# Fitting a minibinder to the MPN domain of aq_1610

How can a binder cover exposed hydrocarbon while accommodating the charges beside it? This site on the MPN domain of the UPF0758 protein aq_1610, from Aquifex aeolicus, is mostly helical. It mixes leucine, valine and phenylalanine with lysine, arginine and glutamate, whose charged tips need water or a polar partner.

Target sequence: SIRNPQEAFEFLKDKFDERRESLIALYLDLSNRLLDWEVVAIGNVNTVFSKPKDILFKAVKLSANGIIIAHNHPQGEPSPSNEDLNFTERLKKACELLGFELLDHLILSEGRYFSFREEGVL

Starting minibinder, 90 residues: DILEELKELLEEVDDDDDEDFKEIFKKLAKVLRKLRKERKNGGIDDDEYEEAKAVFQKILYKLRKKFKRYDDEDVDMVLEALLDAVFEPV

Backbone model:
């Protein structure tokens, strides 16, 4: 199961190509067991930030309770941009409307991560 | 009884005046999960399943009409996701 940001990081750390940006979604049940995961975008994460419908659709289809999203910064710090902050708030609101919980948003860079939940910005 | 739950939700949407629709969306998502589970397990026949989908669609249509005046992109996105999921084969 994936119960905290460190466990999410351990699952995610070998799923990203460090040379390019991508976005991954994790879909969890009520017991925090992984139902499925998917690469939602490669190369142009901002396209999904403007239209996260596919994440919501998949969560409904899987009967997920919780969603974790993650993307990488191939260079630089794992600090969130304004776009990351805005997207996270939008997705959180949409999840709440559907009865899902956005559990976290992780940003991975060079073996490190930033967790929105750990940093109190979720 | 999924169909009865949906008919109650339809009445709730028709009565309107509830400005917090968060509970309605939450109930719809839960009912859709139940409906898909029962269909997968054979617990609902074809006629009952089609009727349930029709009531669900009617609820989504009425909600879209109510939220059109608010022009809320996040609500519209949620409605689209629910609509797509209703038509997704089980």
């Amino acid at each position: 199961s994936i119960r905290n940001p460190q466990e999410a990081f351990e699952f995610l750390k070998d799923k990203f190509d460090e040379r390019r940006e991508s976005l991954i979604a994790l879909y969890l049940d009520l017991s925090n067991r992984l139902l499925d995961w998917e690469v939602v975008a490669i190369g142009n994460v901002n396209t999904v930030f403007s239209k996260p419908k596919d994440i919501l659709f998949k969560a409904v289809k899987l009967s997920a309770n919780g969603i974790i999203i993650a993307h990488n910064h191939p260079q630089g710090e794992p600090s969130p941009s304004n776009e990351d902050l805005n997207f996270t708030e939008r997705l959180k609101k949409a999840c709440e409307l559907l009865g899902f919980e956005l559990l976290d948003h992780l940003i991975l860079s060079e073996g490190r991560y930033f967790s929105f939940r750990e940093e109190g910005v979720l | 009884d999924i169909l009865e739950e949906l008919k109650e939700l339809l009445e709730e949407v028709d009565d309107d005046d509830d400005e917090d629709f968060k509970e309605i969306f939450k109930k719809l998502a839960k009912v859709l999960r139940k409906l898909r589970k029962e269909r997968k397990n054979g617990g609902i026949d074809d006629d009952e399943y089609e009727e349930a989908k029709a009531v669900f669609q009617k609820i989504l249509y009425k909600l879209r009409k109510k939220f059109k005046r608010y022009d809320d992109e996040d609500v519209d996105m949620v409605l689209e996701a629910l609509l797509d999921a209703v038509f997704e084969p089980v």

All structures and binding outcomes here are computed predictions, and none comes from an assay. Every swap is made in the binder, and each design is built on and compared with the best one so far, called the reference.

## Binder helices 2 and 4 at the target surface

Problem 1. The starting design has no reliably predicted placement on the target, so its contacts are unknown. Is swapping arginine 33 to histidine, in helix 2, likely to strengthen binding?

Solution. Yes, binding is predicted to strengthen. His33 rests against target Ser63 and forms a hydrogen bond with it. A compact polar ring may suit this target loop better than a long, flexible cation. This design becomes the reference.

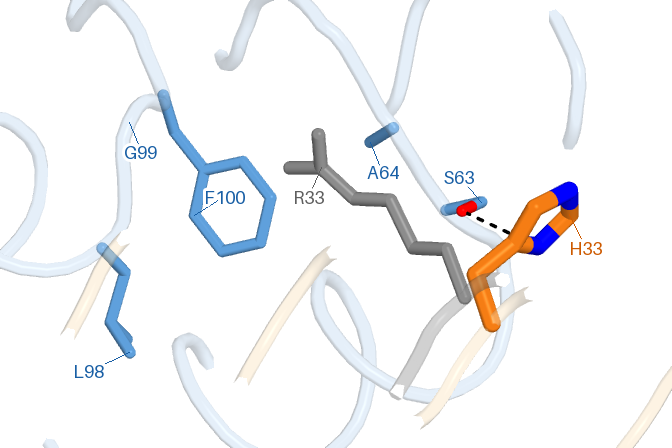
Arginine 33 to histidine, with the old side chain in gray, the new one in orange, and target Ser63, Ala64, Leu98, Gly99 and Phe100 in blue. In every panel, a dashed line is a polar contact in that particular model; the text goes by what most predictions agree on, which may be fewer bonds.

Problem 2. In binder helix 4, Asp74 forms a salt bridge with target Arg90, Met77 touches target Pro52, Lys53 and Leu56, and Glu80 pairs with that same lysine. How does a design swapping aspartate 74 to tryptophan, methionine 77 to glutamine and glutamate 80 to aspartate bind compared with the reference?

Solution. It is predicted to bind more weakly. Its placement becomes uncertain, leaving no contacts to interpret. A polar amide may be a poor substitute for methionine, but the three effects cannot be separated. The reference stays.

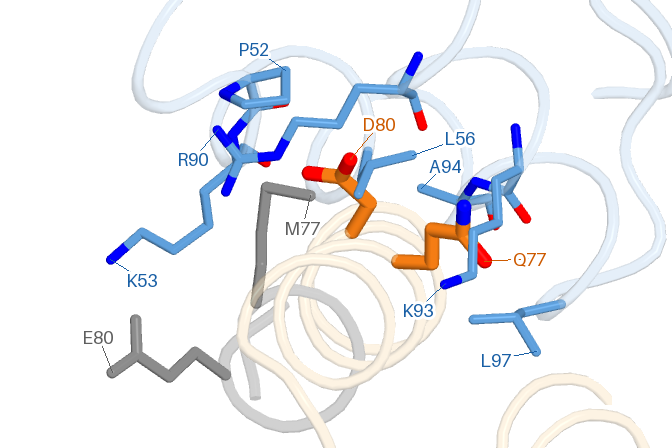
Methionine 77 to glutamine and glutamate 80 to aspartate, overlaid on the earlier pose beside target Pro52, Lys53, Leu56, Arg90, Lys93, Ala94 and Leu97.

Problem 3. Binder Phe25, in helix 2, lies against target Leu97. How does swapping phenylalanine 25 to glutamine alter recognition?

Solution. Predicted recognition worsens greatly, and the binder can no longer be placed reliably. Covering the target leucine with a large nonpolar side chain probably helps anchor the interface. Phe25 stays.

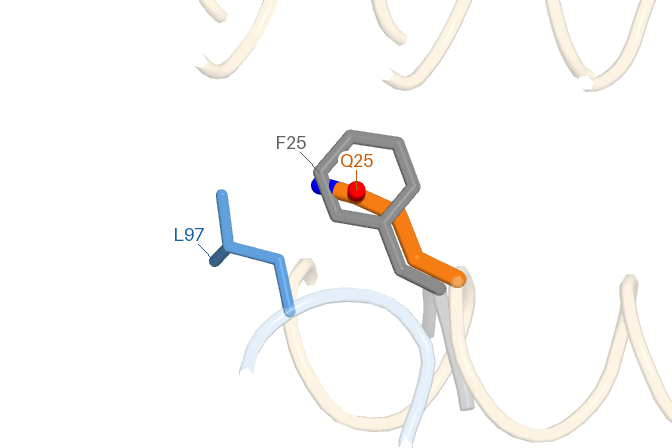
Phenylalanine 25 to glutamine beside target Leu97.

Problem 4. Binder Asp74 and Glu80 form salt bridges with target Arg90 and Lys53, respectively. Is swapping aspartate 74 to isoleucine and glutamate 80 to aspartate likely to strengthen binding?

Solution. Yes, and the predicted gain is large. Ile74 nestles against target Arg90, Lys93 and Ala94, while Asp80 only grazes target Lys53. Arginine and lysine have hydrocarbon stems, and covering these may be worth more than the exposed salt bridges, although neither swap is tested alone. Both carry forward.

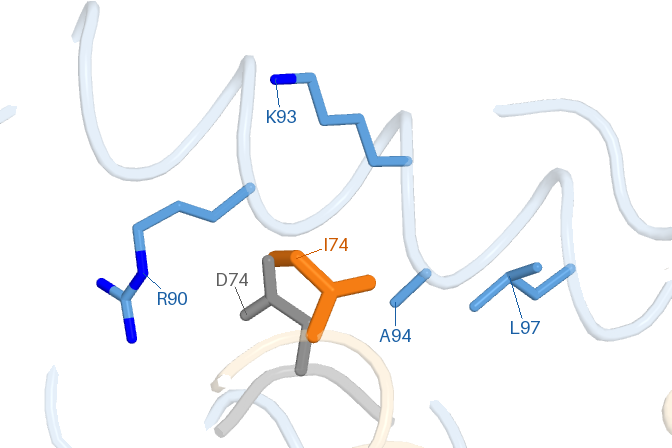
Aspartate 74 to isoleucine beside target Arg90, Lys93, Ala94 and Leu97.

## Along the face of binder helix 4

Problem 5. Binder Lys22, in helix 2, touches target Leu97, and binder Ala81, in helix 4, touches target Leu56. How does binding compare after swapping lysine 22 to arginine and alanine 81 to valine?

Solution. The design is predicted to bind more tightly than the reference. Arg22 keeps its leucine contact, while Val81 reaches target Lys53 as well as Leu56. The salt bridge to that lysine passes from binder Asp84 to Asp80, and binder Lys26 and Leu82 lose contact with target Leu98 and Val60, respectively. Valine may fill spare room, though arginine could also contribute. Both swaps are kept.

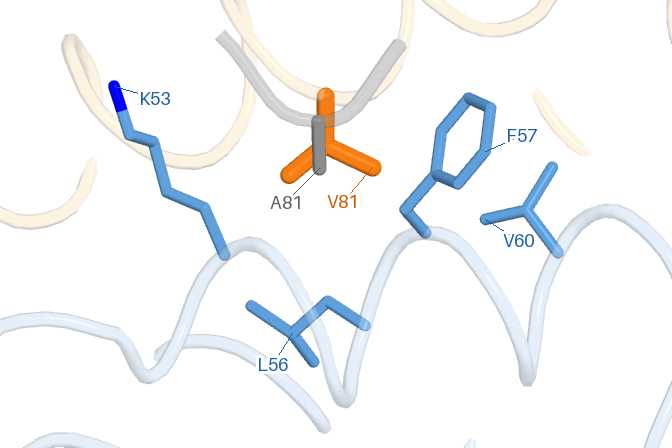
Alanine 81 to valine beside target Lys53, Leu56, Phe57 and Val60.

Problem 6. Binder Met77 meets target Pro52, Lys53 and Leu56, while binder Ala85, farther along helix 4, meets target Phe57. How does swapping methionine 77 to phenylalanine and alanine 85 to serine alter recognition?

Solution. Modelled recognition worsens sharply. Both positions keep their partners, and Phe77 adds target Ala94. The salt bridge to target Lys53 returns from binder Asp80 to Asp84, and binder Glu88 loses its bridge to target Lys61. A rigid ring may shift the helix, or serine's hydroxyl may suit its nonpolar neighbour poorly. Neither swap is kept.

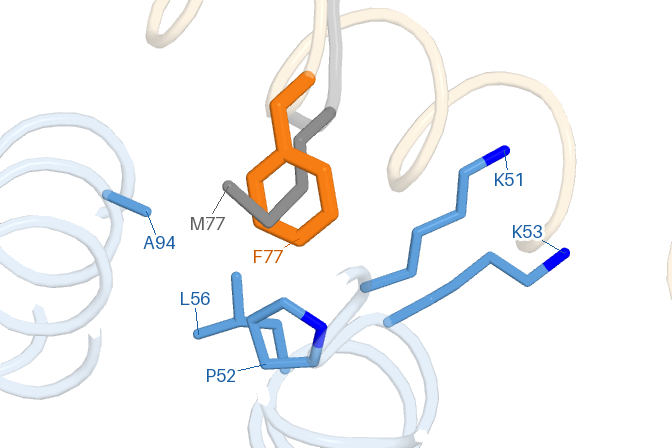
Methionine 77 to phenylalanine beside target Lys51, Pro52, Lys53, Leu56 and Ala94.

Problem 7. Binder Ile74 contacts target Arg90, Lys93 and Ala94, and binder Ala85 contacts target Phe57. Is swapping isoleucine 74 to tyrosine and alanine 85 to phenylalanine likely to strengthen binding?

Solution. No, it is predicted to weaken binding greatly. Tyr74 loses target Ala94, while Phe85 spreads across target Phe57, Val60 and Lys61. One or both rings may be too bulky for close seating. The reference stands.

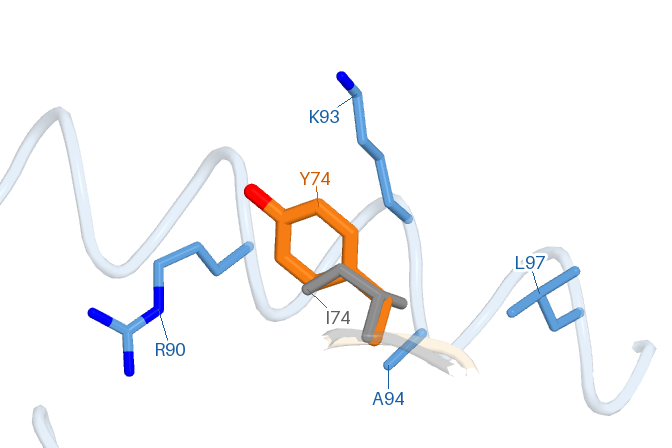
Isoleucine 74 to tyrosine beside target Arg90, Lys93, Ala94 and Leu97.

Problem 8. Binder Asp15, in a loop, and Lys34, in helix 2, have no lasting target contacts, while binder Ala85 touches target Phe57. How does binding compare after swapping aspartate 15 to alanine, lysine 34 to arginine and alanine 85 to isoleucine?

Solution. The design is expected to bind more tightly than the reference. Ala15 and Arg34 still lack steady partners, while Ile85 covers target Phe57, Val60 and Lys61. That wider coverage may help, but indirect effects of the other swaps could equally explain the gain. All three carry forward.

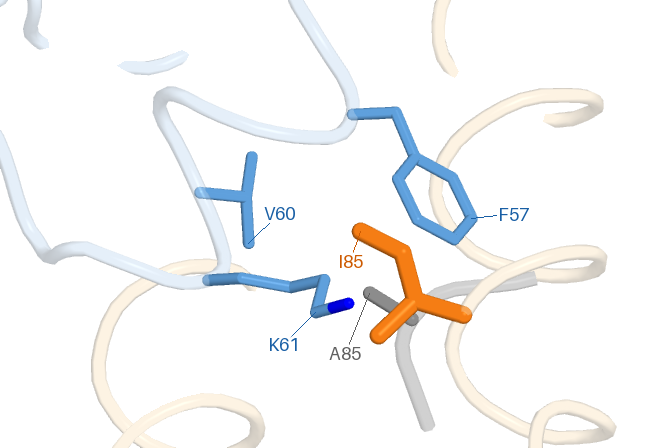
Alanine 85 to isoleucine beside target Phe57, Val60 and Lys61.

Problem 9. In binder helix 4, Val78 sits among target Ala94, Leu97 and Leu98, and Asp84 touches target Phe57. How does swapping valine 78 to tyrosine and aspartate 84 to isoleucine alter recognition?

Solution. Predicted recognition becomes much worse, and the binder sits differently. Tyr78 touches target Leu98 and hydrogen-bonds to the backbone of target Leu97, while Ile84 has no steady partner. Tyrosine may overfill valine's space, though losing the aspartate could also matter. The reference stays.

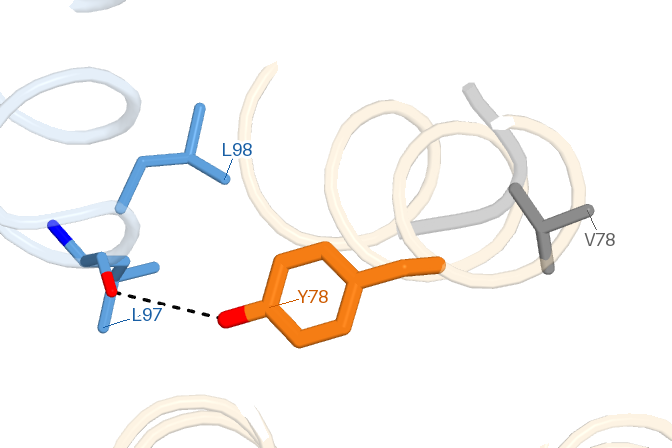
Valine 78 to tyrosine beside target Leu97 and Leu98, with the old binder overlaid on the new pose.

## The target's nonpolar patch and its rim

Problem 10. Binder Leu32, in helix 2, only brushes target Val60. Is swapping leucine 32 to valine likely to strengthen binding?

Solution. No, the predicted effect is about neutral. Val32 brushes the same residue, and binder Ile85 loses contact with target Lys61. Such a marginal position probably tolerates a smaller side chain. Leu32 stays.

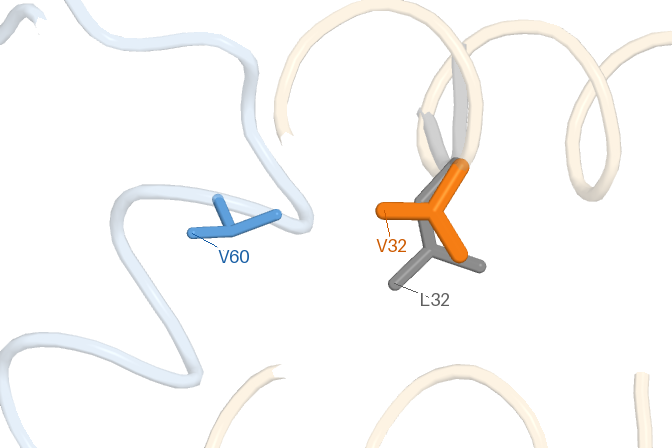
Leucine 32 to valine beside target Val60.

Problem 11. In binder helix 4, Leu82 rests on target Leu98 and Asp84 on target Phe57. How does binding compare after swapping leucine 82 to phenylalanine and aspartate 84 to isoleucine?

Solution. Predicted binding is far weaker than the reference's. Both positions keep their partners, and binder Val81 gains target Leu98. However, binder Arg22 and Lys26 lose target Leu97 and Gly99, and binder His33 moves its hydrogen bond from the backbone of target Lys61 to Ser63. The larger ring may displace helix 2, but both designs containing Ile84 fare badly, so either swap could be responsible. Neither is kept.

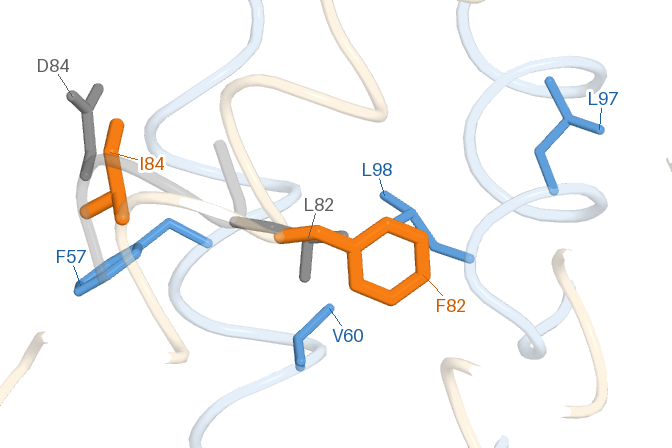
Leucine 82 to phenylalanine and aspartate 84 to isoleucine beside target Phe57, Val60, Leu97 and Leu98.

Problem 12. Binder Val75, in helix 4, makes glancing contact with target Leu97. How does swapping valine 75 to serine alter recognition?

Solution. Recognition is predicted to worsen. Ser75 makes the same faint contact, so the contacts do not explain the loss. Valine may support the binder's own packing, and it stays.

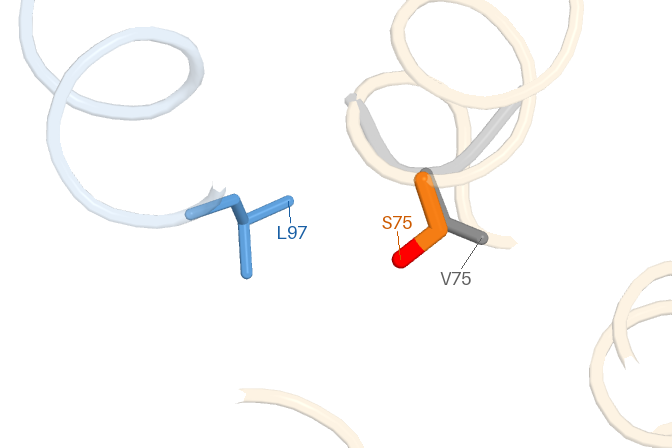
Valine 75 to serine beside target Leu97.

Problem 13. Binder Asp71, in a loop, has no regular target partner, while binder Ile85 meets target Phe57, Val60 and Lys61. Is swapping aspartate 71 to asparagine and isoleucine 85 to alanine likely to strengthen binding?

Solution. No, computed binding is about the same. Asn71 remains unengaged, and Ala85 keeps only target Phe57. Unless asparagine offsets a loss, isoleucine's extra reach appears to add little. The reference is unchanged.

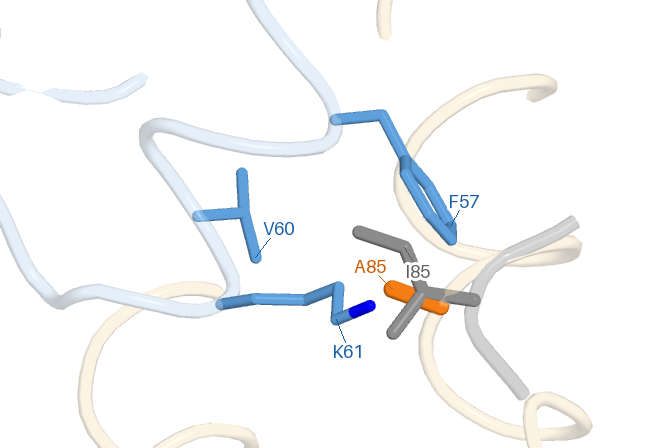
Isoleucine 85 to alanine beside target Phe57, Val60 and Lys61.

Problem 14. Binder Ala29, in helix 2, touches target Val60, and binder Leu82 touches target Leu98. How does binding compare after swapping alanine 29 to valine and leucine 82 to isoleucine?

Solution. The design is predicted to bind more weakly than the reference. Both new residues contact target Leu98, and binder His33 shifts its hydrogen bond from the backbone of target Lys61 to that of Val60. Target Lys53 loses binder Met77 and switches its salt bridge from binder Asp80 to Asp84. Side chains that branch near the backbone may disturb the fit of the helices. Neither swap is kept.

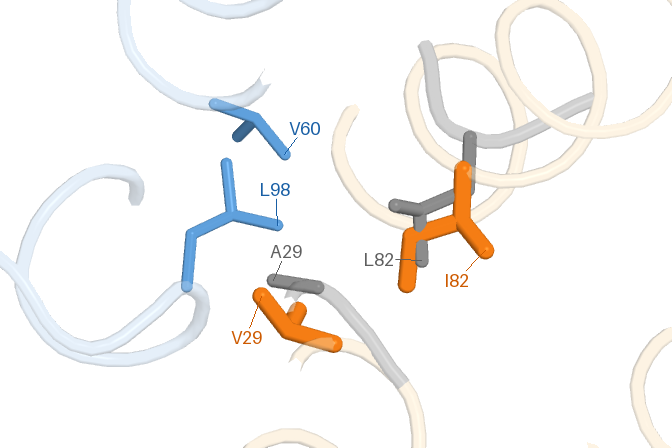
Alanine 29 to valine and leucine 82 to isoleucine beside target Val60 and Leu98.

Problem 15. Binder Lys40, in helix 2, has no persistent target contact. Binder Asp84 and loop residue Glu88 touch target Phe57, and Glu88 also pairs with target Lys61. How does swapping lysine 40 to arginine, aspartate 84 to alanine and glutamate 88 to alanine alter recognition?

Solution. Modelled recognition worsens. Arg40 finds no steady partner, Ala84 keeps target Phe57, and Ala88 scarcely reaches that ring. Losing a salt bridge and negative charge near the target's lysines is a plausible cause, though no swap is isolated. The reference stands.

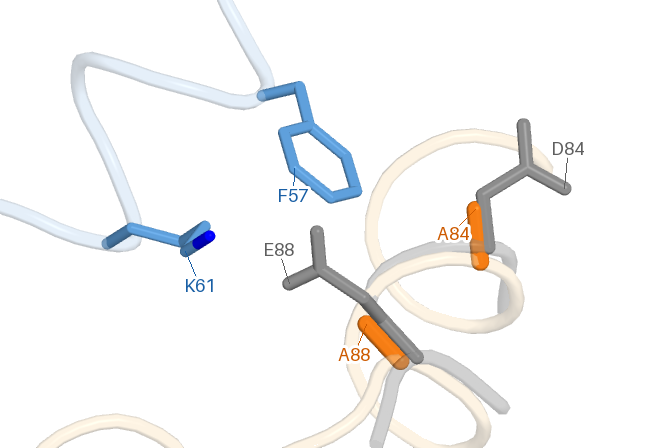
Glutamate 88 to alanine and aspartate 84 to alanine beside target Phe57 and Lys61.

Problem 16. Binder Leu32 grazes target Val60, and binder Leu82 lies against target Leu98. Is swapping leucine 32 to methionine and leucine 82 to asparagine likely to strengthen binding?

Solution. No, a large loss is predicted. Met32 has no lasting contact, and Asn82 hardly reaches target Leu98. Binder His33 loses target Lys61 and Ser63. New contacts from binder Arg22 and Phe67 to target Glu96 and Leu97 do not compensate, nor does separating binder Arg36 from the like-charged target Lys61. Since position 32 tolerates valine, the polar amide at 82 is the likelier cause. Both swaps are discarded.

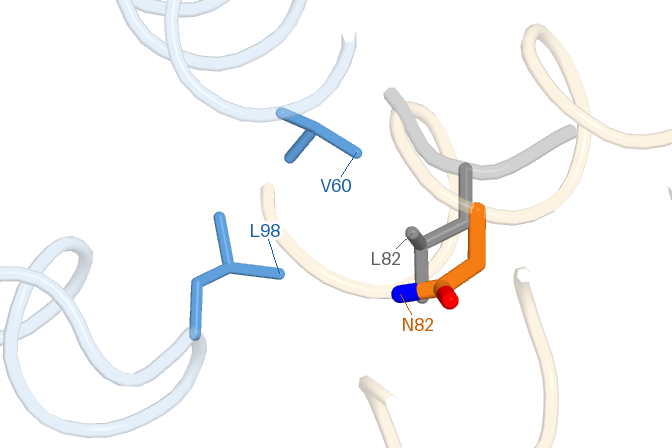
Leucine 82 to asparagine beside target Val60 and Leu98.

Problem 17. In binder helix 2, Phe25 covers target Leu97, while Phe21 and Lys40 lack steady target contacts. How does binding compare after swapping phenylalanine 21 to isoleucine, phenylalanine 25 to leucine and lysine 40 to arginine?

Solution. Expected binding is weaker than the reference's. Ile21 remains unengaged, Leu25 only skims target Leu97, and Arg40 gains a hydrogen bond to target Ser63. Reduced coverage of the leucine would agree with the glutamine result at 25, although Ile21 might also disturb the binder's fold. The reference stays.

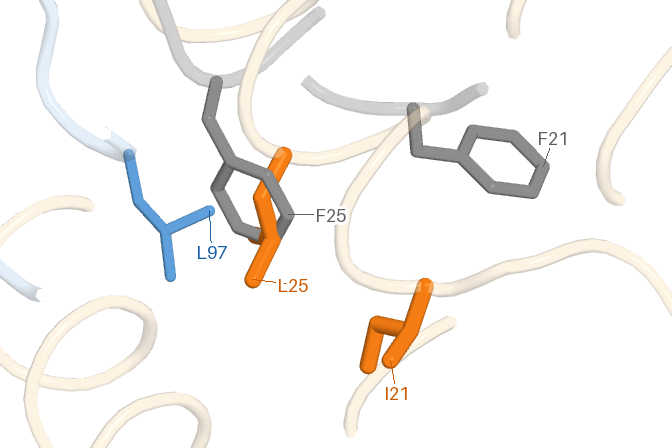
Phenylalanine 25 to leucine and phenylalanine 21 to isoleucine, with target Leu97.

## The whole interface

Design 8 is the best overall and is predicted to bind far better than the start, with a confidently modelled interface. Its accumulated swaps give it Ala15, Arg22, His33, Arg34, Ile74, Asp80, Val81 and Ile85.

Final sequence: DILEELKELLEEVDADDDEDFREIFKKLAKVLHRLRKERKNGGIDDDEYEEAKAVFQKILYKLRKKFKRYDDEIVDMVLDVLLDIVFEPV

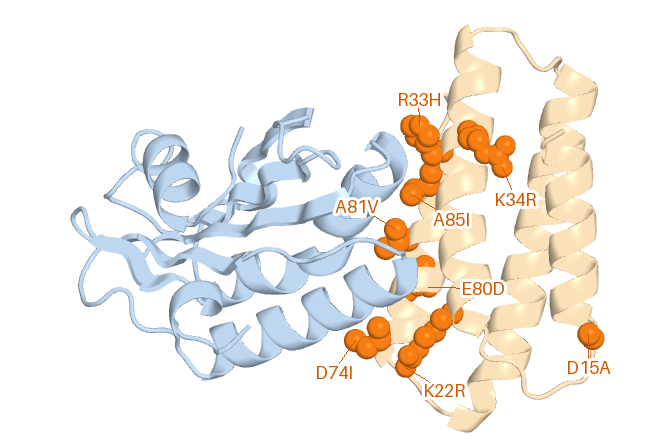
The final complex, with the target in pale blue, the binder in pale orange, and side chains that differ from the start as orange spheres.

The predictions favor a stripe of medium-sized nonpolar side chains on binder helix 4. Ile74 meets target Arg90, Lys93 and Ala94, Met77 and Val81 cover target Lys53 and Leu56, and Val78 and Leu82 share target Leu98. Binder position 85, against target Phe57, appears to accept either alanine or isoleucine.

On binder helix 2, they favor aromatic Phe25 against target Leu97, small Ala29 against target Val60, and polar His33 beside target Ser63 and the Lys61 backbone. Around the rim, binder Glu73, Asp80 and Glu88 pair with target Arg90, Lys53 and Lys61, respectively.

The predictions disfavor glutamine at binder position 25 and serine at 75. With less certainty, because the swaps come in groups, they also disfavor aromatic rings at 74, 77, 78 and 82, polar amides at 77 and 82, and removal of the acids at 84 and 88. Overall, they favor nonpolar side chains sized to fit the patch, bordered by acids that meet the target's positive charges.